Mutating a minibinder against a NUDIX domain protein

The target is a NUDIX domain-containing protein. Its binding site consists of strands and neighbouring loops, and the binder is a helical miniprotein of 92 residues.

Target sequence: MSAELNVIGGHLYLERDGMVLLGQRHPDSAYAGGQWHLLAGHVEREPARTCVAREAMEEAKLVVAEEDLALVHTVHLLDHEDAVPRVQLFFRPRRWEGEPRVLEPDKCLRWAWWPVDRLPEPTVPYTRAAIEGIRAGRLYTEIGWERRK

Starting binder: GLTPREQRRFARAARRLLARAARRSGSSSSGFSAEDIEDTVFLASSDLPGRLRRRAVRRARRLLRRAIRFAERHGAGDEALRILRALLRAFQ

The predicted pose of the binder on its target:
Amino acid sequence: MSAELNVIGGHLYLERDGMVLLGQRHPDSAYAGGQWHLLAGHVEREPARTCVAREAMEEAKLVVAEEDLALVHTVHLLDHEDAVPRVQLFFRPRRWEGEPRVLEPDKCLRWAWWPVDRLPEPTVPYTRAAIEGIRAGRLYTEIGWERRK
Amino acid sequence: GLTPREQRRFARAARRLLARAARRSGSSSSGFSAEDIEDTVFLASSDLPGRLRRRAVRRARRLLRRAIRFAERHGAGDEALRILRALLRAFQ
Repeated sequence: MSAELNVIGGHLYLERDGMVLLGQRHPDSAYAGGQWHLLAGHVEREPARTCVAREAMEEAKLVVAEEDLALVHTVHLLDHEDAVPRVQLFFRPRRWEGEPRVLEPDKCLRWAWWPVDRLPEPTVPYTRAAIEGIRAGRLYTEIGWERRK
Repeated sequence: GLTPREQRRFARAARRLLARAARRSGSSSSGFSAEDIEDTVFLASSDLPGRLRRRAVRRARRLLRRAIRFAERHGAGDEALRILRALLRAFQ
């Protein structure tokens, strides 16, 4: 038995007045419009909050101090048997500055605010699960980990 | 050869070209997604010790071979194949 590598993702859960900020990905094979997701990036050799603050600036020109980020949910995800498992961390900033801009159009087509209780279709399934979990006061969700041999 | 940063940029480009080809052909890509390519290349391009690096590279090579077969079958174009083959060579 050897250790399993996971990728850690850092996500920005930005909520204002019952609305959550989502970005639209480039289309995949199933959808012409692409799925909606939270601002996110891979956590490199760095604290997860550092990643989220960096990605907020790089992807959307949003200014968020690391110390203003609070962990509000975690999803442990395995999309399918051959996928790399992911630990997805979701942080809520207590304050931020700026209005979202599309700075990396190869990742994200546009930013929009959506009612947190009426997310767009399609929203990335683990993103939808995380937002539902945050609203319910849950801390943790597992997806794709039915019993394995 | 490609640096780790270039490998990650190539993975993003490959994702977009493969997604476009899949959309044109009406094919659901079974066996990989855009996130699979980027996640897998991220790990394989990372500074990992011995056995963990070999594991990450083996996974990346498997995914890249499937992506090349998909690109060939669905006519994703010379640019997609060039990018995918360059990634595969980087992980030998």

All structures and effects on binding described here are computed rather than measured. Each design is made from, and compared with, the incumbent, meaning the best design so far. Mutations are always in the binder, and target residues are identified as such.

1. What does R12→P/R16→M do to the starting binder? Result: Computed binding goes down, and the start remains the incumbent. In helix 1, R12 forms a salt bridge with target D106 and lies against target K107, while R16 meets target H26. The mutant cannot be placed reliably on the target. Losing the bridge and putting proline in a helix are both plausible causes.

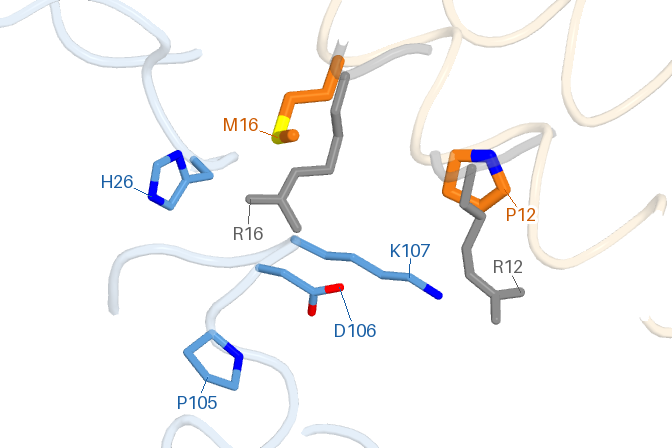
R12→P/R16→M near target H26, P105, D106 and K107, with old side chains gray, new ones orange and target residues blue. The close-ups each come from a single predicted structure, whose polar contacts are dashed; the text counts only contacts that most of the models share.

2. How does D39→I/T40→V, in helix 2, fare? Result: It is expected to enhance affinity and becomes the incumbent. D39 hydrogen-bonds to target H42 and pairs with target R86. Isoleucine gives up those polar bonds but packs against both residues, keeps target V84 and reaches target V7, which may suit this partly nonpolar surface. Position 40 only grazes target V84 before and after. Elsewhere, binder R16 and R59 gain hydrogen bonds to the target backbone, while R66 loses its bridge to target D82.

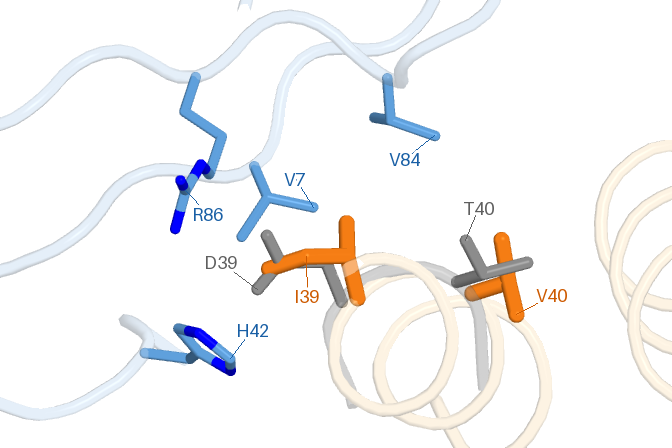
D39→I/T40→V with target V7, H42, V84 and R86.

3. What follows from A19→Y/F42→W? Result: The design is predicted to bind far more weakly and is dropped. A19 in helix 1 rests against target D28, and F42 in helix 2 against target V7, H42 and E44. Both replacements are bulkier and may not fit, though the mutant's placement is too uncertain to show this.

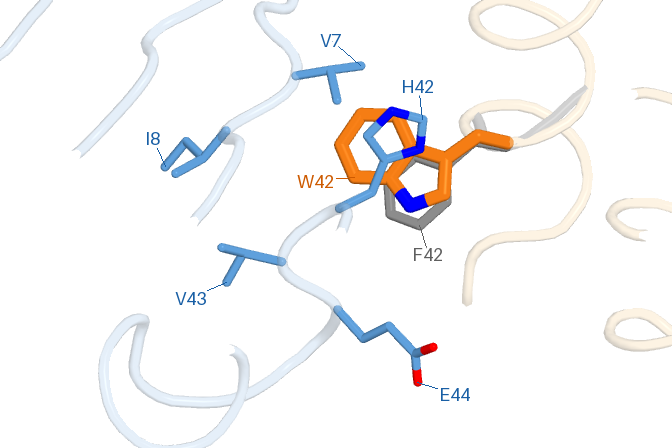
F42→W, overlaid on the incumbent's pose, with target V7, H42 and E44.

4. What about R5→W/L43→H? Result: The modelled interaction gets much weaker, so the incumbent stands. R5 in helix 1 has no lasting target contact, whereas L43 in helix 2 covers target V7 and V84. No dependable binding arrangement emerges. A polar histidine facing these valines is the likelier problem, but it is not tested alone.

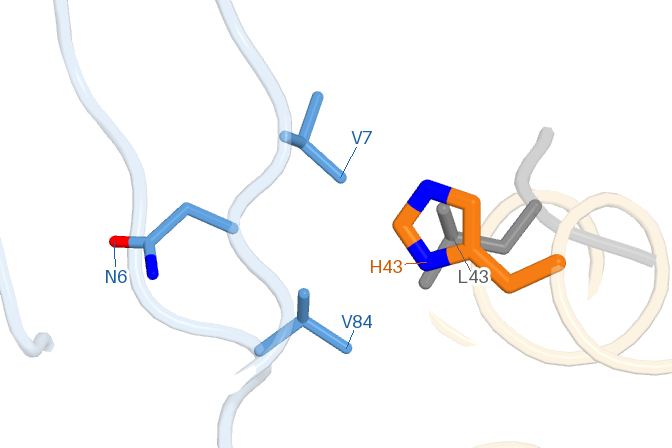
L43→H beside target N6, V7 and V84.

5. How does R15→K/I39→M compare? Result: Computed binding falls sharply, and neither mutation is kept. R15 in helix 1 sits near the similarly charged target R25, and lysine retains that charge. Long, flexible methionine may fit target V7, H42, V84 and R86 less well than branched isoleucine, but the new contacts are uncertain.

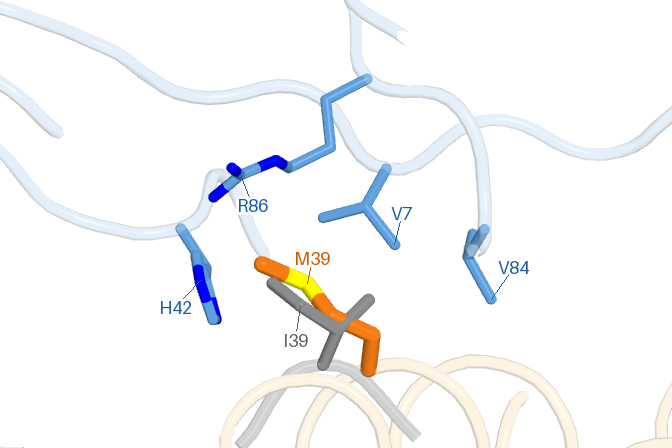
I39→M among target V7, H42, V84 and R86.

6. What is the effect of R23→K/D36→K? Result: The pair is expected to reduce affinity greatly and is discarded. R23 in helix 1 forms a salt bridge with target D28 and touches target S29, while D36 in helix 2 hydrogen-bonds to target H80. The mutant has no well-defined placement. Reshaping one charged group and reversing the other's charge could disrupt these bonds.

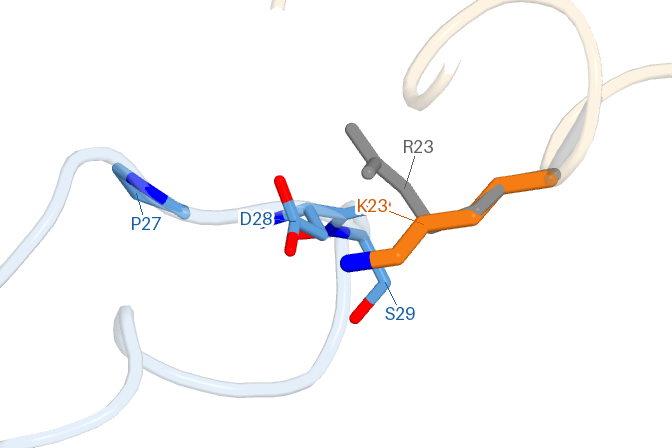
R23→K, overlaid on the incumbent's pose, with target P27, D28 and S29.

7. What happens with S33→N/I39→D? Result: Computed binding is essentially unchanged, and the incumbent stays. In the loop before helix 2, N33 makes fuller contact with target H80 than serine does. D39 loses target V7 but recovers its bonds to target H42 and R86. Either aspartate serves about as well as isoleucine here, or the loop contact offsets a loss.

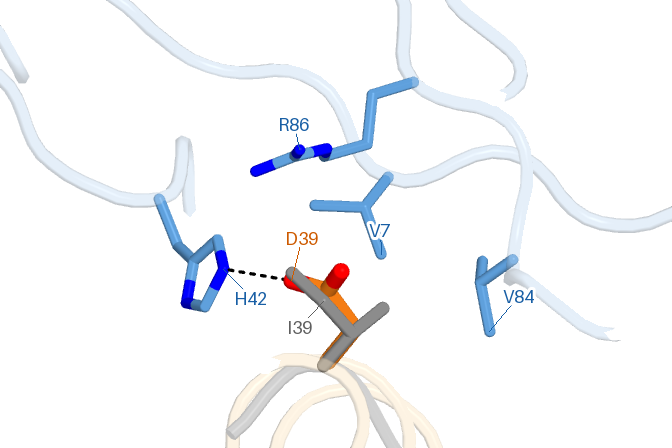
I39→D with target V7, H42, V84 and R86.

8. Where does R9→L/E38→D lead? Result: The modelled interaction gets weaker, and the design is set aside. Position 9 in helix 1 loses a glancing contact with target D106, while position 38 in helix 2 gains one with target H42. Binder R16 shifts from target H26 to D28, and binder E35 meets target Y31. These changes do not clearly explain the loss.

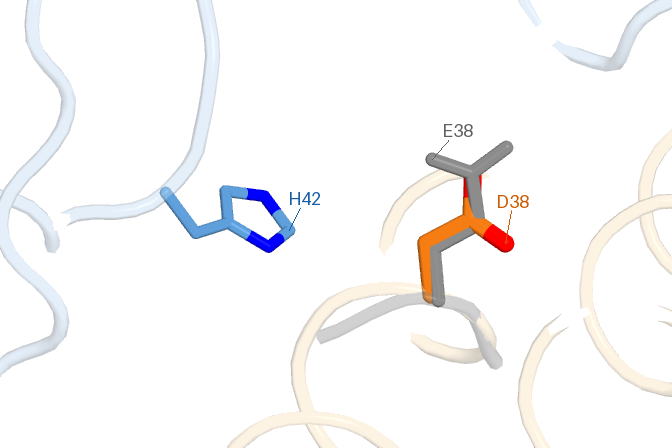
E38→D next to target H42.

9. What does R15→E/S33→H do? Result: This design is predicted to bind more tightly and takes over as incumbent. Glutamate removes the positive charge near target R25 and settles against target A30, while the larger H33 packs against target H80. Either change could help. Binder R16, A19 and E35 also gain contacts along the target loop carrying D28 and A30, although the salt bridges from R12 to target D106 and from E35 to target R25 disappear.

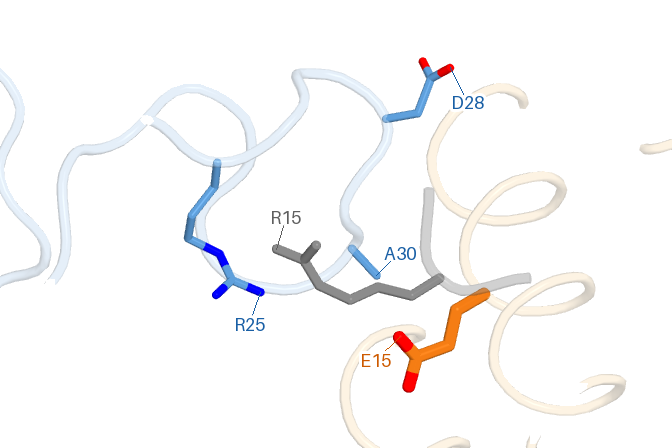
R15→E with target R25, D28 and A30.

10. How does I39→L/F42→Y fare? Result: Computed binding drops steeply, leaving the incumbent in place. L39 loses target H42, and Y42 keeps that histidine but loses target V7 and E44. Moving a branch and adding a hydroxyl look conservative, so this patch appears sensitive to exact shape or polarity.

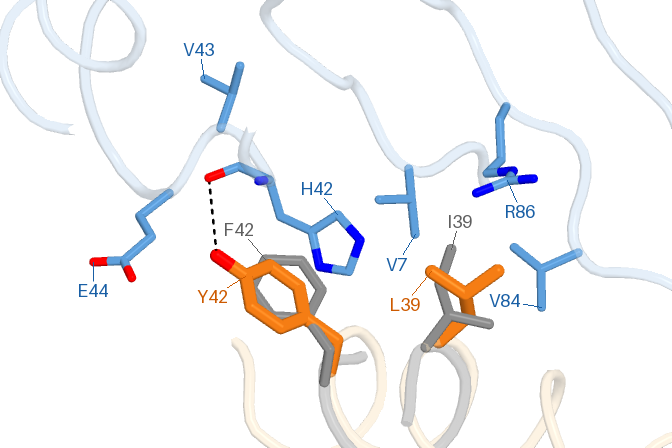
I39→L/F42→Y against target V7, H42, E44, V84 and R86.

11. What comes of R23→K/F42→Q? Result: Much weaker binding is predicted, and the pair is dropped. K23 keeps arginine's hydrogen bond to the backbone of target P27 but loses the bridge to target D28, which binder R16 also leaves. Q42 hydrogen-bonds to target H42 in place of phenylalanine's broad packing. The new bond apparently cannot cover these losses.

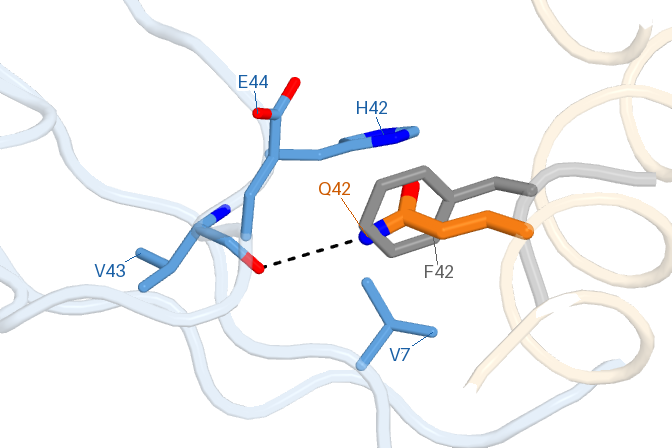
F42→Q with target V7, H42, V43 and E44.

12. What about E15→G/E35→S? Result: The modelled interaction gets stronger, making this the incumbent. G15 only brushes target A30, S35 in helix 2 preserves contact with target A30 and Y31, and binder I39 loses target H42. The contacts do not explain the gain, though removing negative charge near target D28 might contribute.

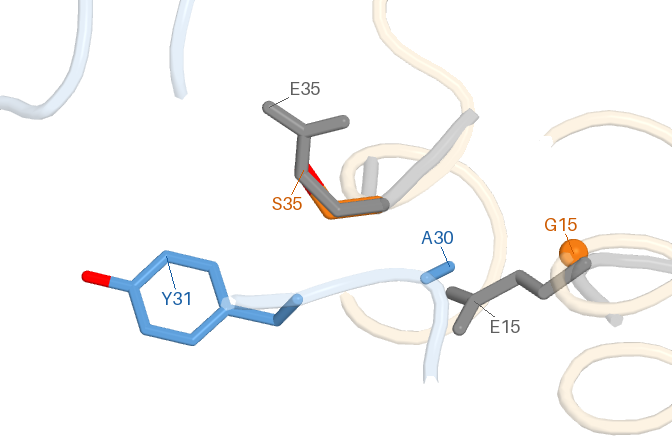
E15→G/E35→S beside target A30 and Y31.

13. How does H33→T/L43→I compare? Result: It is expected to reduce affinity and is not kept. T33 still meets target H80. I43 holds target V7 and V84 but misses target L5, which leucine reaches in the incumbent, suggesting that the position of the branch matters.

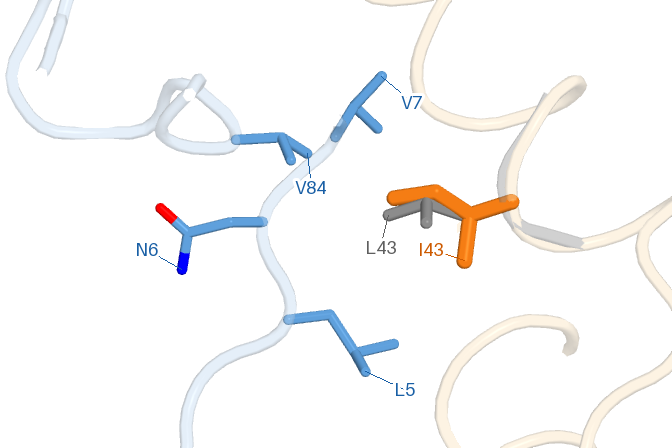
L43→I with target L5, N6, V7 and V84.

14. What happens with H33→F/A34→F? Result: Computed binding goes down, so the incumbent remains. F33 no longer stays against target H80, and F34 in helix 2 merely skims target A30, as alanine does. Binder E38 gains contact with target H42, but the lost loop contact may matter more.

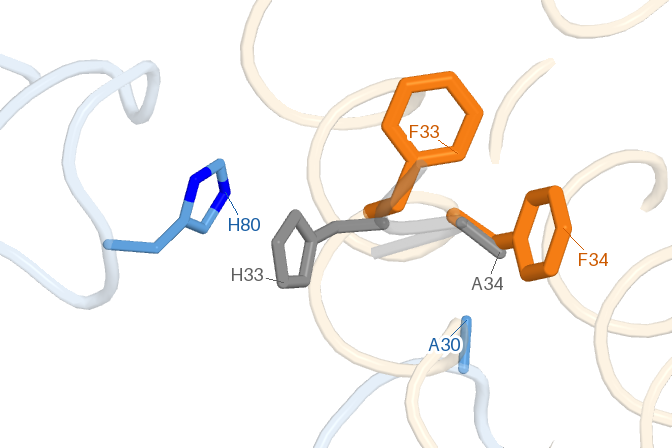
H33→F/A34→F near target A30 and H80.

15. What is the effect of R12→P/F42→I? Result: The design is predicted to bind more weakly and is set aside. P12 leaves target K107 and may distort helix 1. I42 retains target V7 and H42 but not E44, which also loses its salbridge-forming partner, binder R8. New contacts from binder R20 to target D28 and binder E38 to target H42 seem insufficient to compensate.

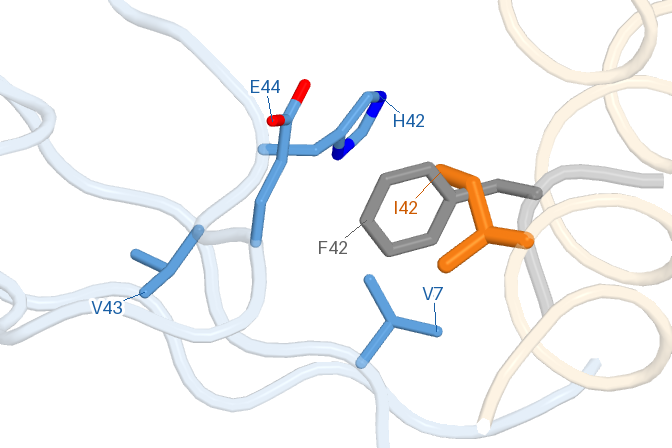
F42→I with target V7, H42, V43 and E44.

The best overall is design 12, which is predicted to bind far more tightly than the start. It carries R15→G/S33→H/E35→S/D39→I/T40→V.

Final binder: GLTPREQRRFARAAGRLLARAARRSGSSSSGFHASDIEIVVFLASSDLPGRLRRRAVRRARRLLRRAIRFAERHGAGDEALRILRALLRAFQ

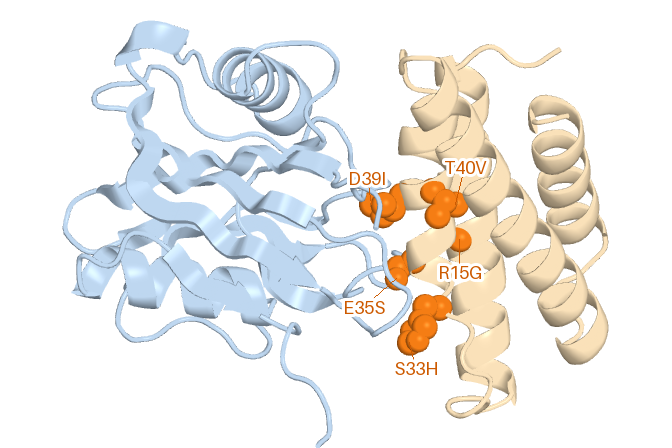
The final complex, with the target pale blue, the binder pale orange and side chains that differ from the start as orange spheres.

What does this target want from a binder? Because the mutations come in pairs, single-position preferences are inferences. The predictions favor a closely fitted nonpolar face on helix 2: phenylalanine at 42 against target V7, H42 and E44, leucine at 43 against target L5, V7 and V84, and isoleucine at 39 against target V7 and V84. Aspartate at 39 does comparably well alongside N33.

Around that face, they favor histidine at 33 and aspartate at 36 for target H80, arginine at 23 for target D28, and small, uncharged residues at 15 and 35 beside target A30. Binder R8 and R59 form salt bridges with target E44 and E4 respectively, L52 covers target L5, and R55 bonds to the backbone of target A3, though none of these positions is varied.

The predictions argue against proline at 12, lysine at 23 or 36, positive charge near target R25, leucine or methionine at 39, and replacing F42 or L43, even with close chemical relatives.